Q: The target is a DUF982 domain-containing protein from Rhizobium: MPNDAWDAPVNVSFPHLDRQIVSGPFEAMTCLTDRWPNMSGLKFLRARMACKAALDGRLPAHDARAVFIEAVDEAGGRTH

The starting antibody Fv, numbered sequentially along each chain, is: VH: EVQLQQSGTVLARPGTSVKMSCKASGYSFSSYKMHWVKQRPGQGLEWIGSILPANGNTNYKQKFKGKAKLTAVTSASTAYMEVNSLTNEDSAVYYCTRLLFSEYGPYWGQGTLVTVSA VL: DIQMTQTTSSLSASLGDRVTIGCRASQDVGNALNWYQQKPDGAVRLLIYYTSRLASGVPSRFSGSGSGTHFSLTISNLEQEDIGTYFCHQHDAIPSTFGSGTKLEIK

Co-folded model of the target and the binder:
Amino acid sequence: MPNDAWDAPVNVSFPHLDRQIVSGPFEAMTCLTDRWPNMSGLKFLRARMACKAALDGRLPAHDARAVFIEAVDEAGGRTH
Amino acid sequence: EVQLQQSGTVLARPGTSVKMSCKASGYSFSSYKMHWVKQRPGQGLEWIGSILPANGNTNYKQKFKGKAKLTAVTSASTAYMEVNSLTNEDSAVYYCTRLLFSEYGPYWGQGTLVTVSA
Amino acid sequence: DIQMTQTTSSLSASLGDRVTIGCRASQDVGNALNWYQQKPDGAVRLLIYYTSRLASGVPSRFSGSGSGTHFSLTISNLEQEDIGTYFCHQHDAIPSTFGSGTKLEIK
């Protein structure tokens, strides 16, 4: 299964959580699972599906990056 | 180094409540979910639920909704679980755990034994 | 809830053997599958995460494979310290769920 890192990592910050550098779909899925403020919302669900698909080799890793960033915004976080 | 230190053994009567603790050190307590797992004597592991300490949000397995209550005190880096209306079915070892892989995990507490008897 | 099935409840094997423990999910969990070892004294540690990735400090004689609904943990060159109970665990859906466990004994 491909385990590709993103060319440009995403630096994620949420209120009251330490910043995290998310380097690819695996780290994004970990963040969505174990560090996510609210496990709800359309962008959250899309990001989980995209990251899962990337980890399963059904989607290029870079396609999941943009979807993940949208989910961060939906959940009230910021990306850098 | 990550450590999860759980409170000591509890002997309780049926119908009462127990509140147990899990003190964390060595990582950012508020930033990661703390999970709780039940194990009855001679049996397997059963996930109870999780809490994100930063905002207090919880998720529970359906059978434990209303039975277990997860809380966290971030200033003390301590997670708590309260189990109410105790019966013999609640006699078990209860673990707190950083269950999923991350840079700071996983790590398991040593377990808290709860024995419910008349 | 996703049911995790480990049909073999116990195994007996000799030092140096190759042992395979199976795990089946009631629905597709992708690769969101971990393996934990519980020692006889109750201590639990992660062996394998995300189906096949070896956790830090775990000997390379442990390996995992599978996807979707069928998964395996393999222990090659069995050693005395491998005595314990092995649990699979899915974290694709809430609630996350464990298999019933496979107890490994050394002859």

All structures and binding outcomes here are computed predictions, not measurements. How does light G30D fare?

A: It is inferior to the start by the score. The CDR-L1 glycine only grazes target K52 and D56. Aspartate forms a salt bridge with K52 but also sits near D56, and that repulsion may outweigh the gain.

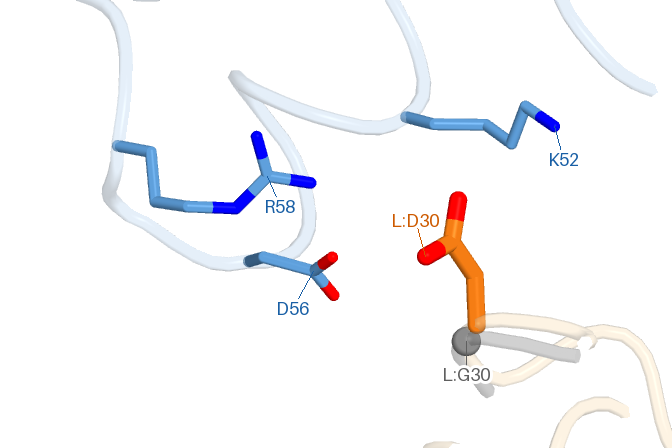
Light G30D beside target K52, D56 and R58, with the old side chain gray, the new one orange and target residues blue. Here and below, any dashes link polar atoms that lie close in one sampled model; the description keeps to bonds found in a majority of the models.

Q: What about heavy A54R?

A: By the score, this mutant is far inferior. The CDR-H2 alanine rests against target H16 and L17. Arginine may be too bulky there, but the complex cannot be modelled reliably, so that is conjecture.

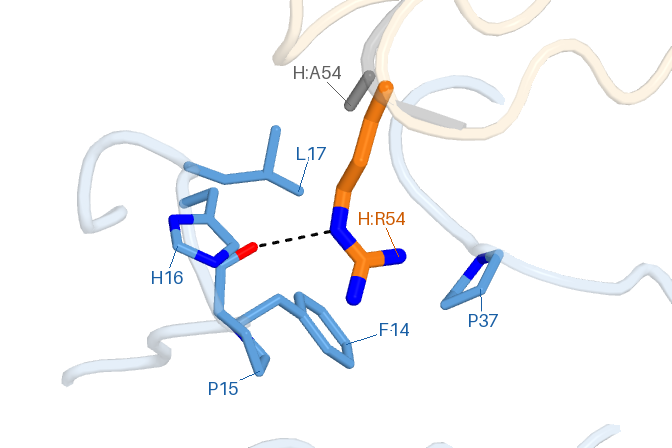
Heavy A54R with target H16, L17 and P37.

Q: And heavy S28M/L100K?

A: The pair is inferior by the score. Methionine touches target D18 without serine's hydrogen bond. Leucine lies against target T33 and D34, whereas lysine keeps only D34, and heavy K33 and H35 lose hydrogen bonds to that patch. Either change could be responsible.

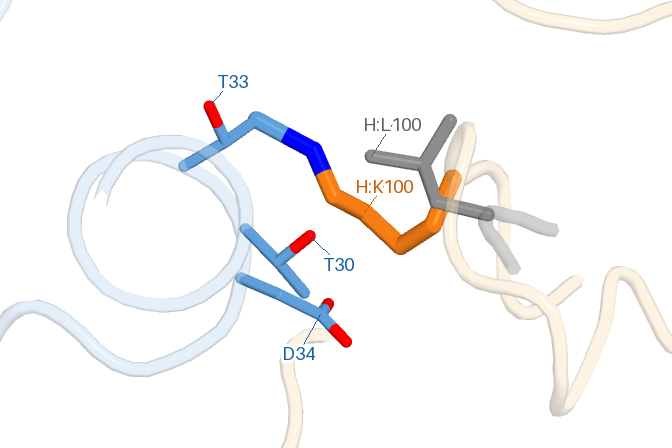
Heavy L100K near target T30, T33 and D34.

Q: What does light D92S do?

A: It gives a far inferior score. The backbone bond from CDR-L3 to target R48 survives, but the salt bridge and packing with target K52 give way to a hydrogen bond. That lysine seems to need a charged partner.

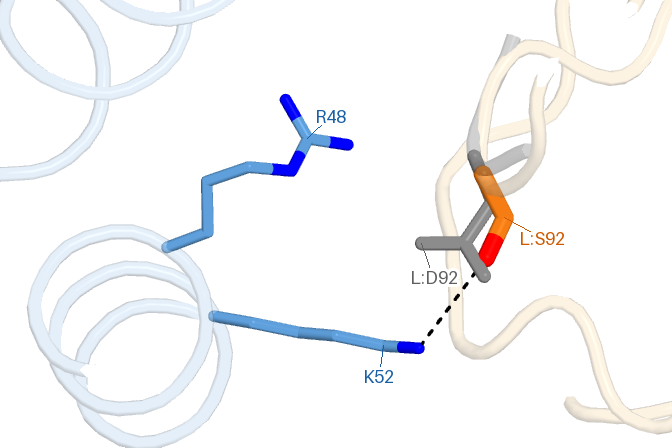
Light D92S with target R48 and K52.

Q: How does heavy Y32R compare?

A: It is inferior by the score, so the start remains the current lead. Tyrosine lies against target R35 and hydrogen-bonds to it. Arginine stays in contact but replaces the bond with a probably unfavorable meeting of positive charges.

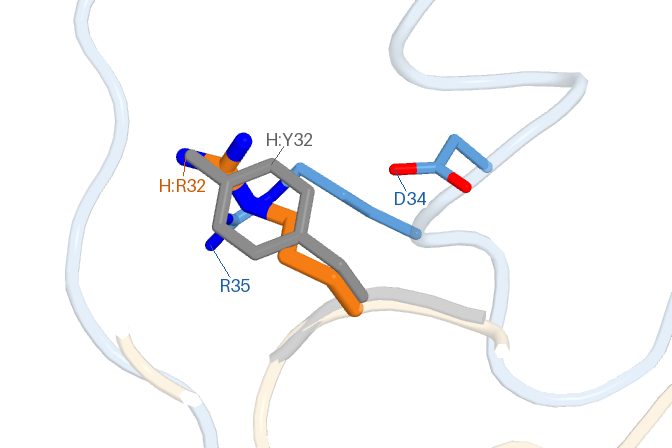
Heavy Y32R beside target D34 and R35.

Q: What happens with heavy S31Q/A54G?

A: The score rates it far inferior. Serine bonds to the backbone of target D18, and alanine contacts H16 and L17 in the same target loop. The mutant has no dependable predicted placement, so contacts cannot explain the drop or separate the changes.

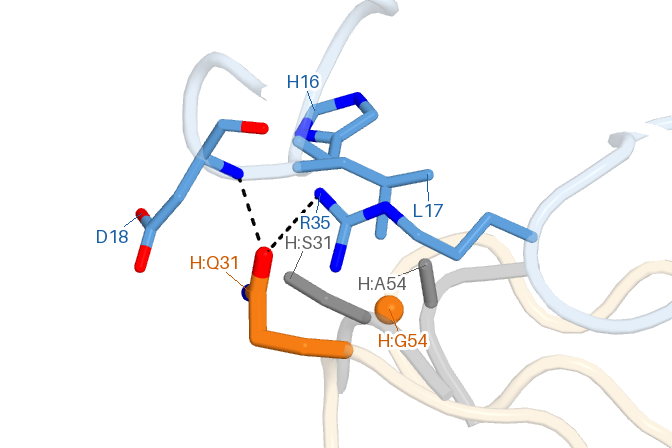
Heavy S31Q/A54G with target H16, L17, D18 and R35.

Q: And heavy K33Y?

A: This mutant is superior by the score and becomes the current lead. Tyrosine gives up lysine's bond to the target T33 backbone but keeps the contacts with D34. It also spreads across target R35, W36 and M39 and bonds to the W36 backbone, while heavy F101 gains contact with target M29, T30 and T33. A broad ring with a polar tip appears to suit this junction of helix and loop.

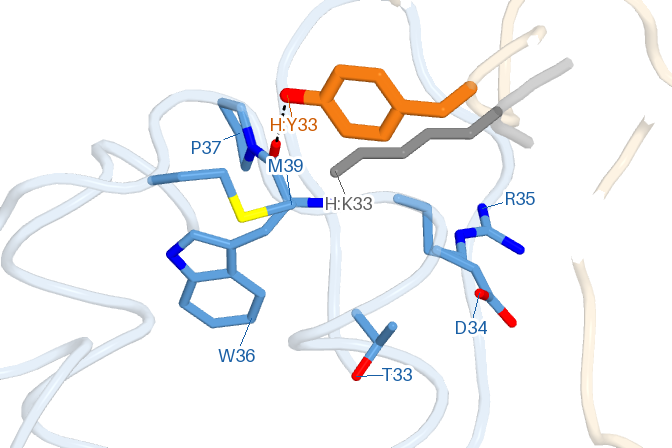
Heavy K33Y among target T33, D34, R35, W36 and M39.

Q: What comes of adding heavy N55S/L99Y?

A: The result is far inferior by the score. Asparagine bonds to the target P37 backbone, which the shorter serine hardly reaches. Heavy position 99 only skims target D34 with either side chain, and light I94 loses contact with target M39. The missing bond is a plausible cause, though the larger tyrosine could also disturb the antibody.

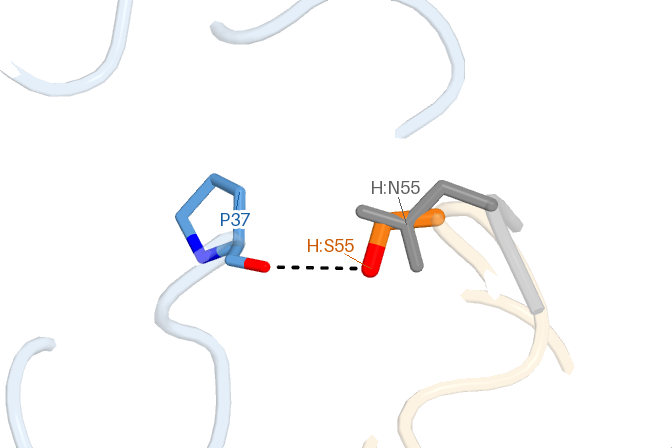
Heavy N55S next to target P37.

Q: How about heavy N55D/light D28E?

A: By the score, it is far inferior to the current lead. Aspartate is about asparagine's size but lacks its hydrogen-bond donor, and the bond to target P37 disappears. Light position 28 also loses its faint touch on target K52, so the blame cannot be assigned cleanly.

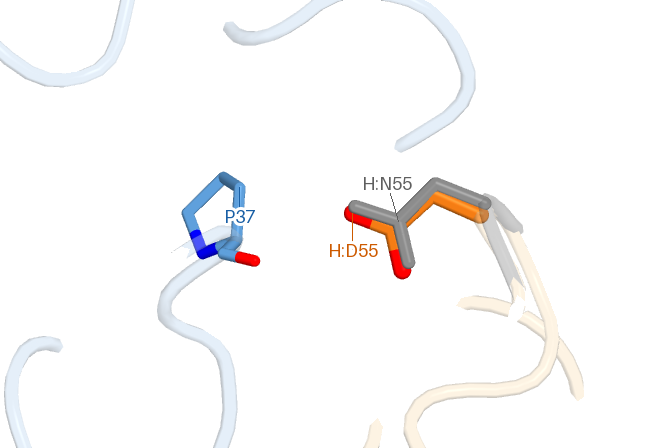
Heavy N55D next to target P37.

Q: What does light R53K do?

A: It proves superior by the score and joins heavy K33Y in the current lead. Arginine rests on target F26, while lysine contacts both F26 and M1. Elsewhere, the light D28 backbone gains a bond to target K52, and heavy S31 settles against target D18, although heavy Y33 leaves target R35. The benefit may be spread across these adjustments.

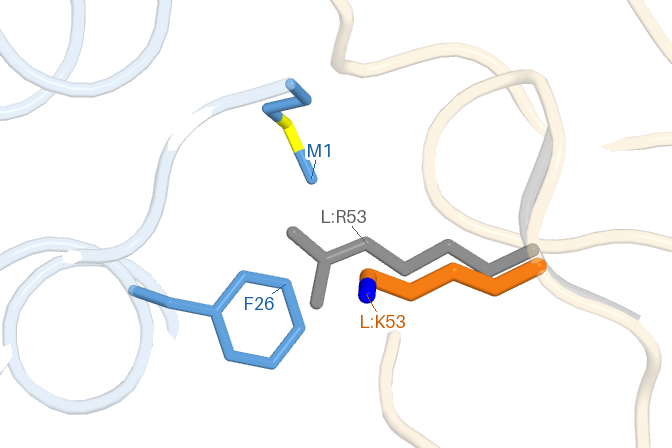
Light R53K with target M1 and F26.

Q: And heavy Y33R/L100F?

A: That combination is inferior by the score. Arginine preserves the bonds to the target D34 and W36 backbones but loses the ring's packing against W36. Phenylalanine makes no lasting contact where leucine meets target D34. Either loss could matter.

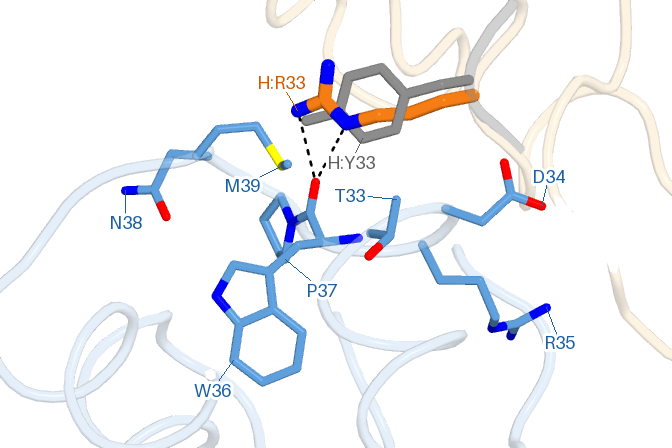
Heavy Y33R among target D34, W36 and M39.

Q: How does heavy N55P fare?

A: Its score is inferior. Proline cannot donate the bond to target P37, and neighboring heavy A54 comes away from target L17. New packing, including heavy N57 against target P37, apparently fails to compensate.

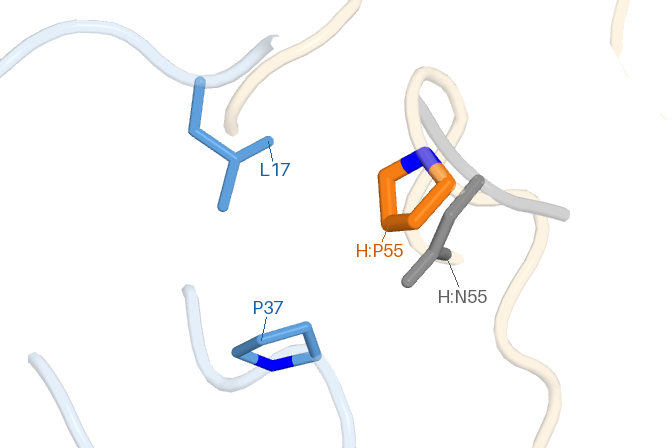
Heavy N55P with target L17 and P37.

Q: What about light N31D?

A: It is roughly level by the score, and the current lead stays. Asparagine contacts target M1, whereas aspartate sits near the like-charged target D56, and light D92 loses packing with target K52. These shifts look unfavorable, so the contacts do not explain the tie.

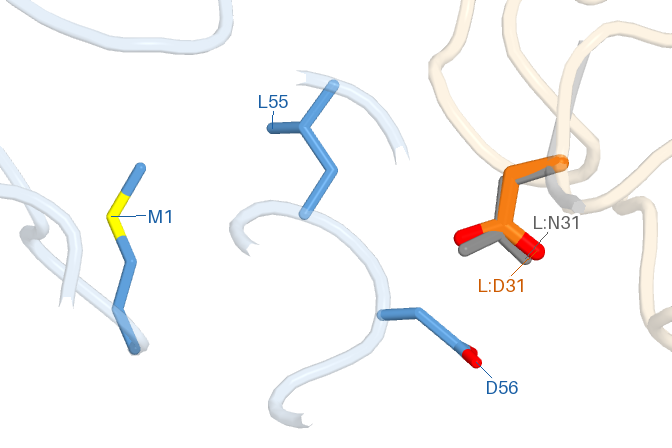
Light N31D near target M1, L55 and D56.

Q: What happens with heavy Y33K?

A: Restoring lysine is far inferior by the score. The bond to the target T33 backbone returns, but the bond to W36 and the packing against W36 and M39 vanish, along with some contacts elsewhere. This supports the idea that tyrosine's reach into that target loop matters.

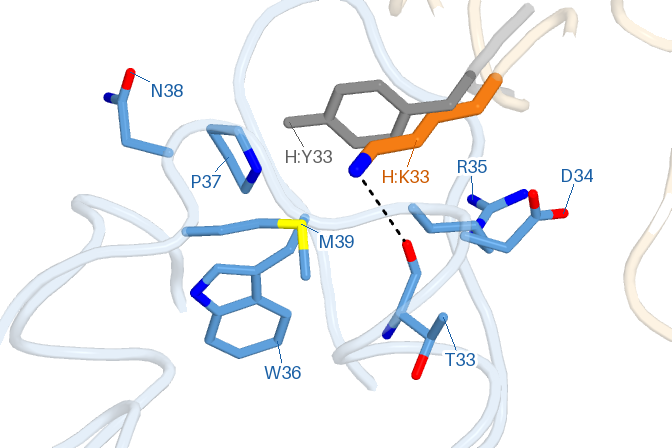
Heavy Y33K among target T33, D34, W36 and M39.

Q: And heavy A54G/light S96W?

A: The mutant is superior by the score and becomes the current lead. Glycine retains only a glancing contact with target H16 and L17. In CDR-L3, serine has no consistent target partner, while tryptophan reaches target T33 and M39. Heavy N57 also gains packing with target P37. The large ring may fill unused space, but neither change is tested alone, so neither can take the credit.

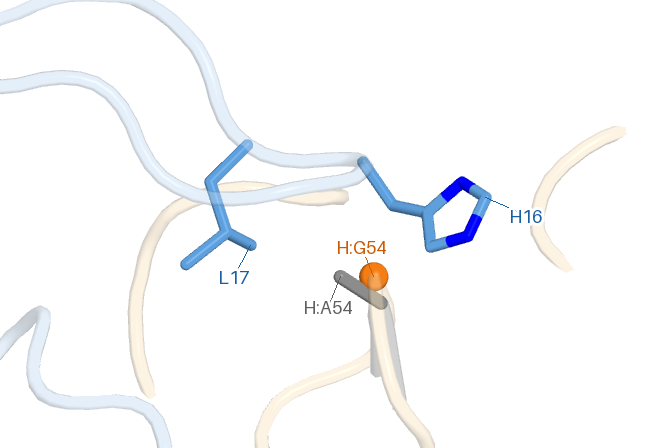
Heavy A54G beside target H16 and L17.

Q: Which design is best overall?

A: The one carrying heavy K33Y/A54G and light R53K/S96W. It is far superior to the start by the score, and its interface is predicted with confidence. Its sequence is: VH: EVQLQQSGTVLARPGTSVKMSCKASGYSFSSYYMHWVKQRPGQGLEWIGSILPGNGNTNYKQKFKGKAKLTAVTSASTAYMEVNSLTNEDSAVYYCTRLLFSEYGPYWGQGTLVTVSA VL: DIQMTQTTSSLSASLGDRVTIGCRASQDVGNALNWYQQKPDGAVRLLIYYTSKLASGVPSRFSGSGSGTHFSLTISNLEQEDIGTYFCHQHDAIPWTFGSGTKLEIK

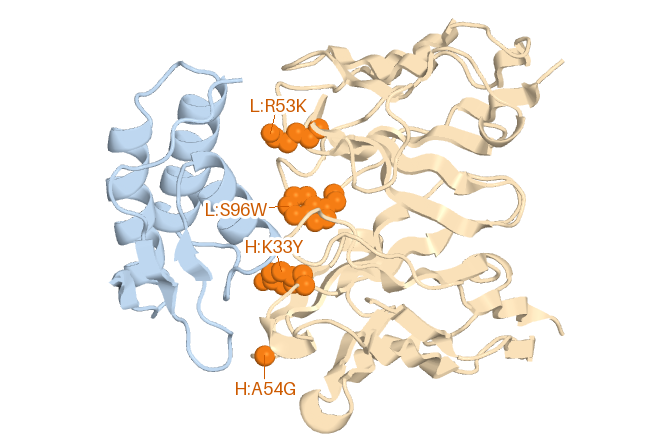
The whole final complex, with the target pale blue, the binder pale orange and side chains that differ from the start as orange spheres.

Q: What does this target want from a binder?

A: The predictions favor broad packing and backbone hydrogen bonds along target T33 to M39. Tyrosine at heavy 33 is the clearest case, supplying both. Heavy 55 favors asparagine, whose amide can bond to the target P37 backbone, and heavy 32 favors tyrosine over arginine against target R35. Leucine at heavy 100 and tryptophan at light 96, the latter alongside glycine at heavy 54, also belong to the best design, though their evidence comes only from paired changes.

On the light chain, predicted binding also benefits from aspartate at 92, paired with target K52, and from lysine at 53, which joins light Y49 and Y50 around target F26.

The predictions argue against arginine at heavy 54, a positive charge at heavy 32 facing target R35, and giving up the heavy N55 amide or the light D92 charge. They also discourage aspartate at light 30, where a new salt bridge to target K52 comes with a like charge next to target D56.